# Reading a minibinder interface through its mutations

The target is an HTH tetR-type domain-containing protein from Levilactobacillus.

Target sequence: MDRRTLKTQRLIKDTLLQLLQRKPLHKITVSEITQIANIGRGTFYVHYPDVDSLYDQIINEAIDNLTELFDQTYPSGAGNADFVALFRAVTQYLTANATLFCVLLQNQKSGKVIRQIKNLFAQRIMTERQFDPNDPEIQVTVTFTIAGAIGALTDWLTGDLDVSADQLAQIIDKILAKF

Starting minibinder: SVEEKMEEFGDELEEEKERGASPEDLYDMARDFFLKEFSDGEDLSKSEKFFLLLFFLIFKFLFIFFSGKDR

Structure prediction before any mutation:
């Protein structure tokens, strides 16, 4: 893929993300995107068949980038995770990506994003700890704890859970300590 | 800035790791750092707080909560 194609795709994606901060996905049109991006409709359709496909691509890339972050931290072998290396990778990723996930989790198809984040965490835990994927106790424990923590976090983000970020972190920490 | 604070704190974590700090110790340091940032009303956006909370959950699961499940 050449630089011009990547530059055009980035422009289109950035335009959609800008619009999503103001209105929901179903109210955004190709014409709106092309007008703001200053491109022709034909140029849009070279890259994407519709706005929904563009949004799906943004979701997939966000999950792929998050997966790559974990892969950079855990380059080989179970138990080789480096806490400091992961913290630095998160810091770099945060400056580039914090707004993206906030937009995705508060918009159409947020259930897909939540599910993919849960699956990524479960897969990393299973791999890093070398858990037996056929052990029912492990399967349920991993599924239950991740779903509970992610659910509380996303409810906090959407305003459905009216606590401070500080309270949320401390309370989840206490709940997990009981297990 | 938030980026500068995160970089400086990363340096602190690296120094403590070199002194032999356990993953549990490093998690406690990072937890305290982020709780202070959440509490002090620094220029963390809601998106940034979300992302940091997400990563503290994964750190907790990987290094603390499931560490006793290696059997």
């Amino acid at each position: 893929m050449d630089r011009r194609t990547l530059k055009t795709q980035r422009l289109i994606k950035d335009t959609l993300l800008q619009l999503l901060q103001r209105k929901p996905l179903h109210k955004i049109t190709v014409s709106e995107i092309t007008q703001i991006a200053n491109i022709g409709r034909g140029t849009f359709y070279v890259h994407y068949p519709d706005v929904d496909s563009l949004y799906d691509q943004i979701i997939n890339e966000a999950i792929d980038n998050l997966t790559e972050l974990f892969d950079q931290t855990y380059p080989s072998g179970a138990g080789n995770a480096d806490f400091v290396a992961l913290f630095r990778a998160v810091t770099q990723y945060l400056t580039a990506n914090a707004t993206l996930f906030c937009v995705l989790l508060q918009n159409q198809k947020s259930g897909k994003v939540i599910r993919q984040i849960k699956n990524l965490f479960a897969q990393r835990i299973m791999t890093e700890r070398q858990f037996d994927p056929n052990d029912p106790e492990i399967q349920v424990t991993v599924t239950f704890t991740i779903a509970g923590a992610i659910g509380a976090l996303t409810d906090w983000l959407t305003g459905d859970l009216d606590v401070s970020a500080d309270q949320l972190a401390q309370i989840i920490d206490k709940i997990l300590a009981k297990f | 800035s938030v980026e500068e604070k995160m970089e400086e704190f990363g340096d602190e974590l690296e120094e403590e790791k070199e002194r032999g700090a356990s993953p549990e110790d490093l998690y406690d340091m990072a937890r305290d750092f982020f709780l202070k940032e959440f509490s002090d009303g620094e220029d963390l956006s809601k998106s940034e707080k979300f992302f940091l909370l997400l990563f503290f959950l994964i750190f907790k699961f990987l290094f603390i909560f499931f560490s006793g499940k290696d059997r």

Every structure here is computed, and every verdict on binding is a prediction drawn from those structures, not a measurement.

## 1. F66I

The parent, meaning the best design so far, is at first the starting minibinder. Its F66, at the end of helix 3, rests against the target's I125, F131, T141 and V142. How would you describe the impact of F66I on binding?

Prediction: Negative, most likely.

I66 leaves that hydrophobic patch and only grazes the target's R129 and F179. The shorter, branched side chain probably cannot fill the space that the ring occupies. The parent keeps F66.

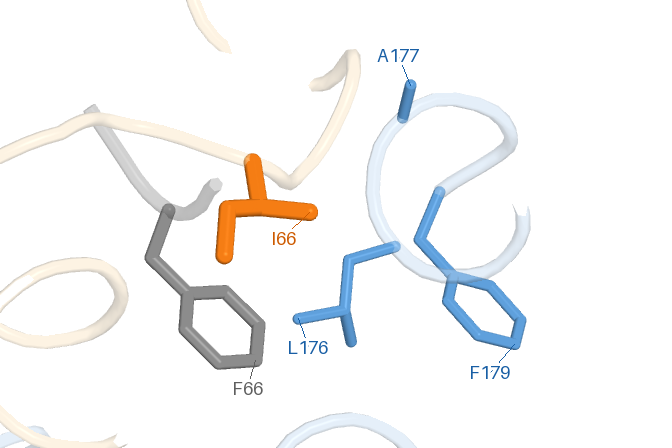
F66I with the old binder laid onto the new pose, showing the old side chain in gray, the new one in orange and the target's L176, A177 and F179 in blue. Here and below, any dashes link polar atoms that lie close in one sampled model; the text counts only contacts that most of the models share.

## 2. L52S

The binder's L52, in helix 3, lies against the target's L94. In which direction does L52S push binding?

Prediction: Downward.

S52 finds no lasting partner, and farther along the helix the binder's L62 loses the target's I125 and E128. Serine offers little nonpolar surface and favors helices less than leucine does, and either could explain the drop. L52 stays.

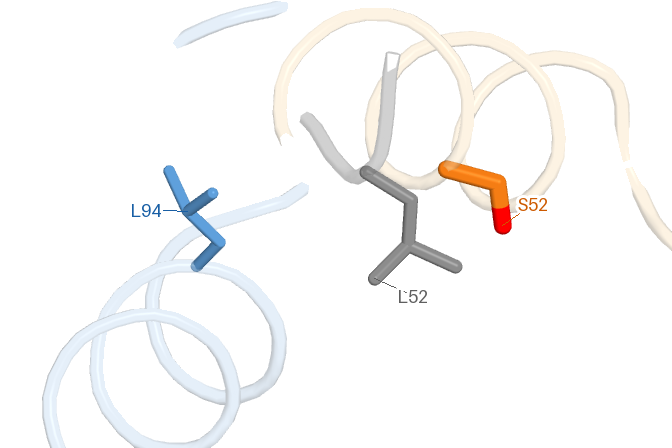
L52S beside the target's L94.

## 3. D11E and F55L

In helix 1, the binder's D11 forms a salt bridge with the target's R88. In helix 3, its F55 packs against the target's L66 and V90. Is combining D11E with F55L likely to be harmful to binding?

Prediction: No, likely neutral.

The binder shifts on the target. E11 keeps the negative charge but only brushes R88, while L55 settles against the target's T91 and L94. Gains and losses may cancel, though the two mutations cannot be judged separately. Neither is kept.

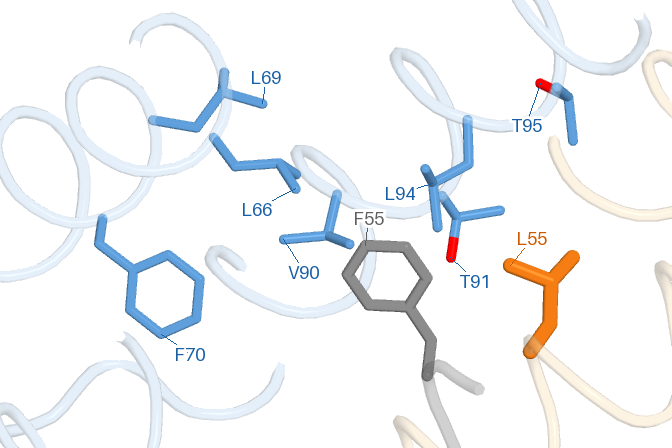
F55L among the target's L66, V90, T91 and L94.

## 4. F59Q

The binder's F59, midway along helix 3, nestles among the target's F83, L86 and F87. How would you describe the impact of F59Q on binding?

Prediction: Negative, most likely.

This mutant yields no reliable pose, so its contacts cannot be read. A plausible explanation is that a polar amide is a poor substitute for a ring in such an oily, aromatic cluster. The parent is unchanged.

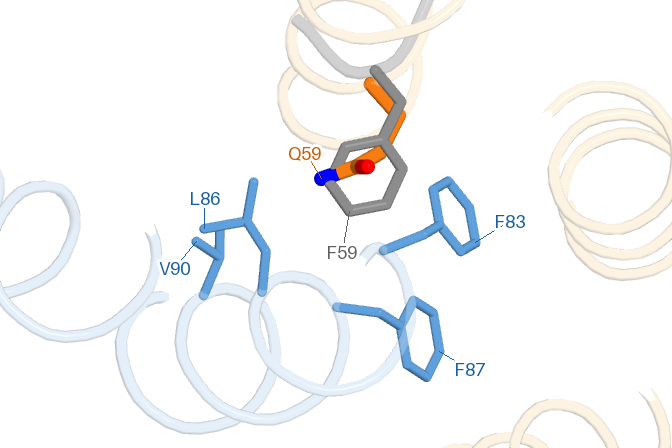
F59Q with the target's F83, L86, F87 and V90.

## 5. F55N and F65W

Both mutations fall in helix 3, where the binder's F55 touches the target's L66 and V90, and its F65 touches the target's T145, L176 and F179. In which direction do F55N and F65W together push binding?

Prediction: Upward.

The binder moves into a new pose. N55 hydrogen-bonds to the target's T91, and W65 lies against the target's I125, T141 and V142. In helix 1, the binder's E7 gains a salt bridge with the target's R88.

An amide suits a threonine hydroxyl, and a broad indole suits a hydrophobic patch, so either mutation or both could be responsible. The pose also shifts in the mutant carrying F55L, which hints that removing this ring lets the binder resettle. Both mutations enter the new parent.

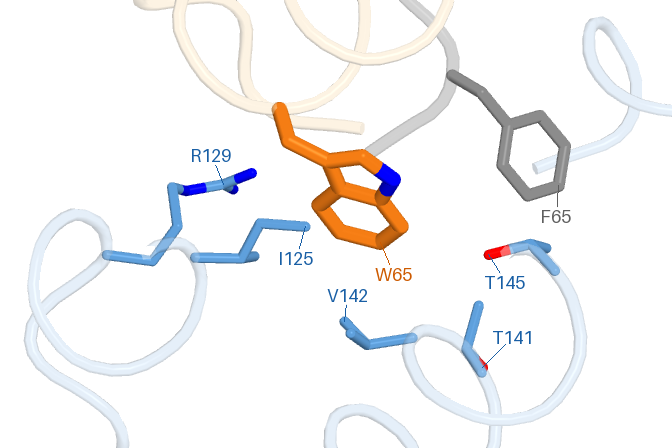
F65W with the old binder laid onto the new pose, near the target's I125, R129, T141, V142 and T145.

## 6. L62F

In the new pose, L62 of the binder's helix 3 faces the target's F83, L86 and F87. Is L62F likely to be harmful to binding?

Prediction: No, likely neutral.

F62 holds the same partners and also reaches the target's F70 and V90. The site seems to have room for a ring, but leucine apparently fills it well enough, and extra contacts need not mean a better design. The parent keeps L62.

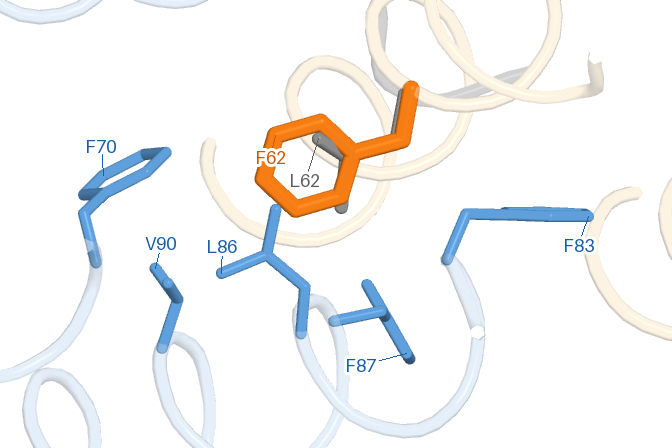
L62F among the target's F70, F83, L86, F87 and V90.

## 7. Y27F

The binder's Y27, in helix 2, makes a hydrogen bond to the target's D173. How would you describe the impact of Y27F on binding?

Prediction: Negligible, most likely.

Without the hydroxyl, F27 has no consistent contact with the target. The lost bond may matter little because the binder's R31 also pairs with D173. The mutation is not carried forward.

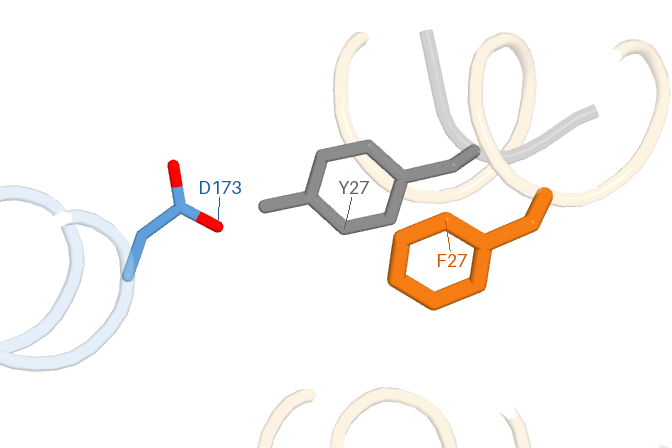
Y27F near the target's D173.

## 8. L54Q

The binder's L54, in helix 3, sits against the target's L94 and L153. In which direction does L54Q push binding?

Prediction: Upward.

Q54 still touches L94 but loses L153 in this model, while the binder's F50 picks up the target's F101. No new hydrogen bond appears, and the contacts do not really explain the gain. Glutamine may be able to pack with its methylene groups while leaving its amide in water. This mutant becomes the parent.

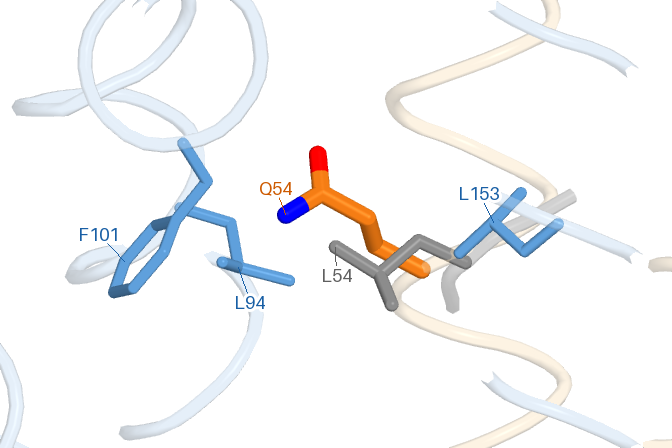
L54Q with the target's L94, F101 and L153.

## 9. L13I and F38I

In helix 1, the binder's L13 contacts the target's F83 and F87. In helix 2, its F38 covers the target's A165, D166 and A169. Is combining L13I with F38I likely to be harmful to binding?

Prediction: No, likely neutral.

I13 makes only glancing contact with the target's V84, and I38 keeps A165 and D166 but not A169. Both positions remain hydrophobic, which may be why the thinner packing is tolerated. Neither mutation is adopted.

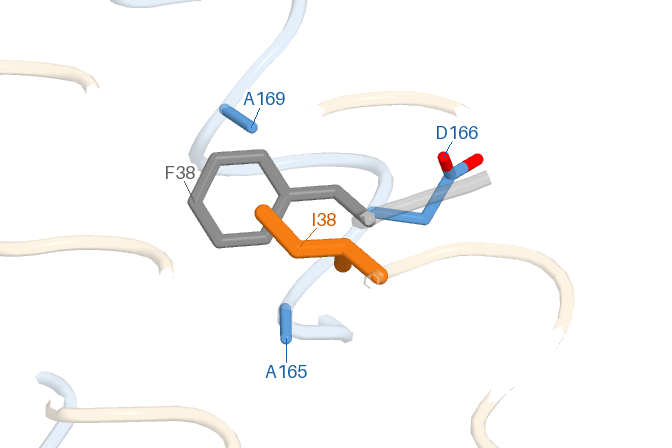
F38I over the target's A165, D166 and A169.

## 10. E7R

In the current parent, E7 of helix 1 only skims the target's R88. How would you describe the impact of E7R on binding?

Prediction: Negligible, most likely.

R7 skims R88 as well. Reversing a charge near an arginine could cause repulsion, but these flexible side chains probably have room to avoid each other. E7 stays.

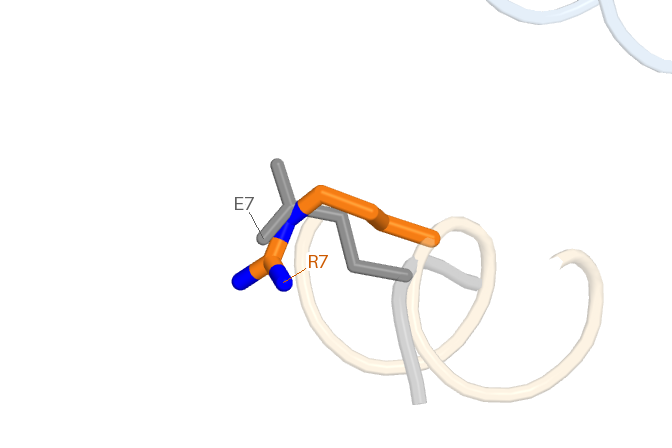
E7R, with no target residue close enough to be drawn.

## 11. F50L

The binder's F50, early in helix 3, is surrounded by the target's F101, C102, L105, L153, W156 and L157. In which direction does F50L push binding?

Prediction: Nowhere; it stays put.

L50 gives up F101 and L105 but holds the rest. This pocket appears to need hydrophobic bulk more than it needs an aromatic ring. The parent keeps F50.

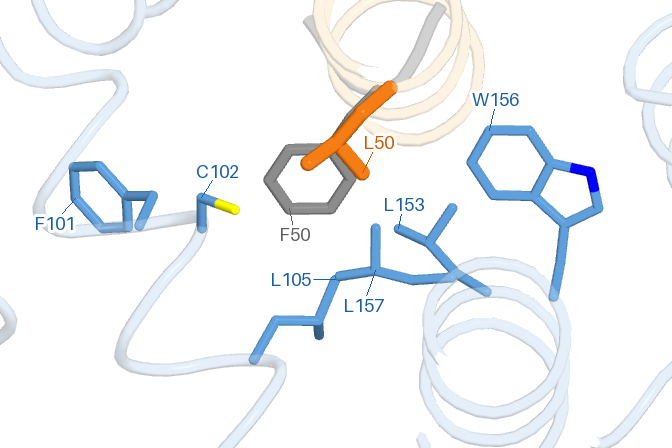
F50L among the target's F101, C102, L105, L153, W156 and L157.

## 12. F38R

The binder's F38, in helix 2, still lies over the target's A165, D166 and A169. Is F38R likely to be harmful to binding?

Prediction: Yes, likely very harmful.

R38 makes only faint contact with D166, forms no salt bridge and leaves both alanines. Since the mutant with isoleucine here holds level, the likely problem is the loss of nonpolar cover, for which a nearby opposite charge does not compensate. F38 is retained.

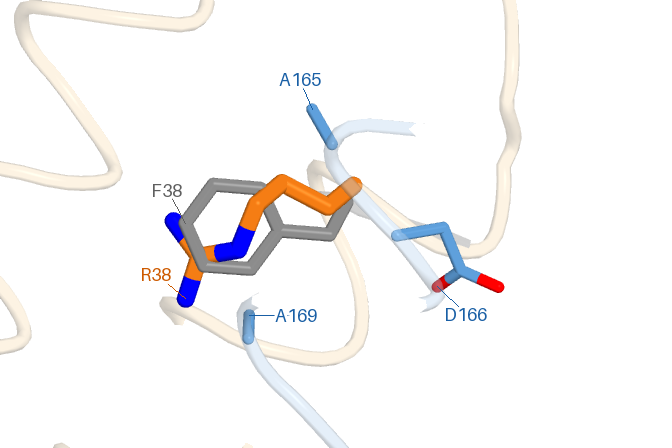
F38R near the target's A165, D166 and A169.

## 13. F61L

The binder's F61, in helix 3, presses against the target's T145, I146, A149 and L176. How would you describe the impact of F61L on binding?

Prediction: Positive, most likely.

L61 keeps T145 and I146 and trades the others for the target's F121. Its neighbors gain too: the binder's L57 reaches the target's A149, I64 reaches F179, and W65 reaches I138. The smaller side chain may let this stretch of helix seat more closely. F61L joins the parent.

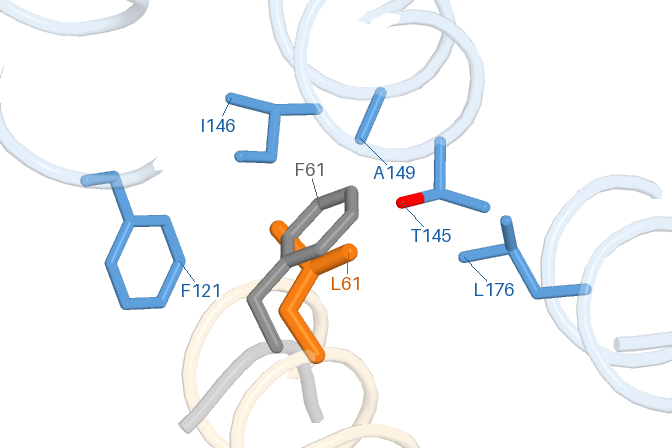
F61L among the target's F121, T145, I146, A149 and L176.

## 14. K49Q

The binder's K49, near the start of helix 3, lies along the target's W156 and A165. In which direction does K49Q push binding?

Prediction: Downward.

Q49 touches the same residues, so the local contacts do not account for the decline. Lysine's long chain and positive charge may suit the tryptophan ring and the target's nearby D166, though K49 shows no salt bridge. The parent keeps K49.

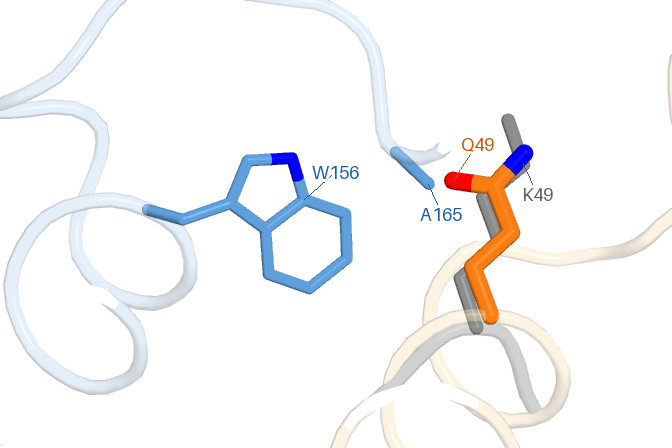
K49Q beside the target's W156 and A165.

## 15. R31W

The binder's R31, in helix 2, forms a salt bridge with the target's D173. Is R31W likely to be harmful to binding?

Prediction: Yes, likely very harmful.

W31 leans on the target's Q170 and D173 but cannot supply the counter-charge. Elsewhere, the binder's P23, F34 and F50 lose the target's F83, F87 and F101, respectively. The bulky ring probably both deprives the aspartate of a partner and disturbs the wider fit. R31 stays.

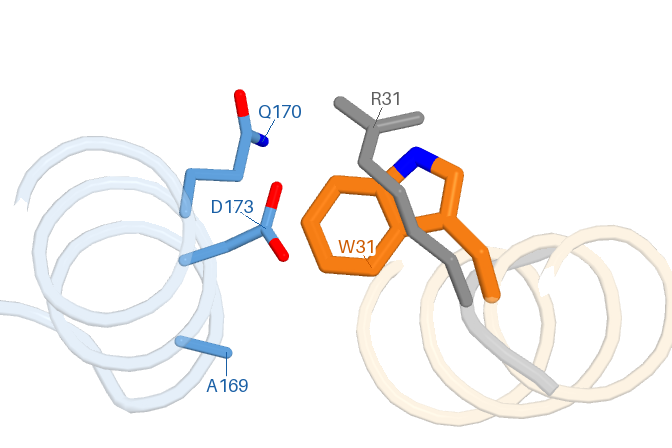
R31W near the target's A169, Q170 and D173.

## The best design

The best design carries L54Q, F55N, F61L and F65W. It is predicted to bind far better than the starting minibinder, and its interface is modelled with confidence.

Final sequence: SVEEKMEEFGDELEEEKERGASPEDLYDMARDFFLKEFSDGEDLSKSEKFFLLQNFLIFKLLFIWFSGKDR

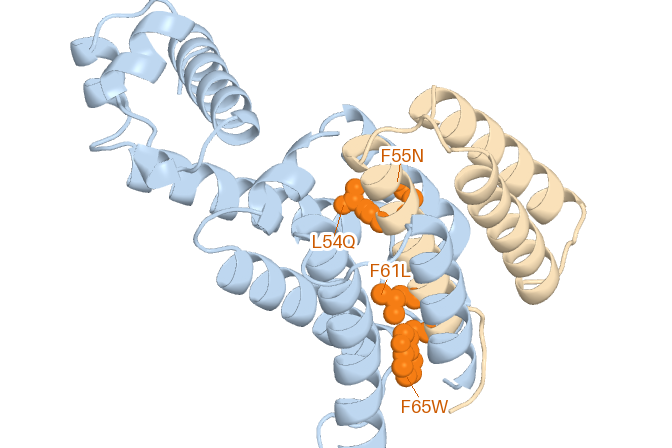
The whole final complex, with the target in pale blue, the binder in pale orange and the side chains that differ from the start as orange spheres.

## What this target wants from a binder

The predictions favor a largely hydrophobic helix 3 laid along the target's helices. The binder's F59 meets the target's F83 and F87, and its F50 fills the pocket by the target's W156 and L157. At the far end, the binder's W65 and F66 gather around the target's I125. Leucine and phenylalanine do about equally well at binder positions 50 and 62, while leucine is preferred at 61.

Polar side chains are favored in particular places on that helix: glutamine at 54, lysine at 49, and asparagine at 55 facing the target's T91, although N55 is tested only together with W65.

On helix 2, the predictions favor a nonpolar residue at 38 over the target's A165 and A169, and arginine at 31 paired with the target's D173. The hydroxyl of the binder's Y27 looks dispensable. Acidic residues on helix 1 meet the target's R88, but the charge at binder position 7 seems to matter little.

The changes to avoid, by these predictions, are above all arginine at 38 and tryptophan at 31, followed by glutamine at 49 or 59 and, at least in the starting pose, serine at 52 and isoleucine at 66.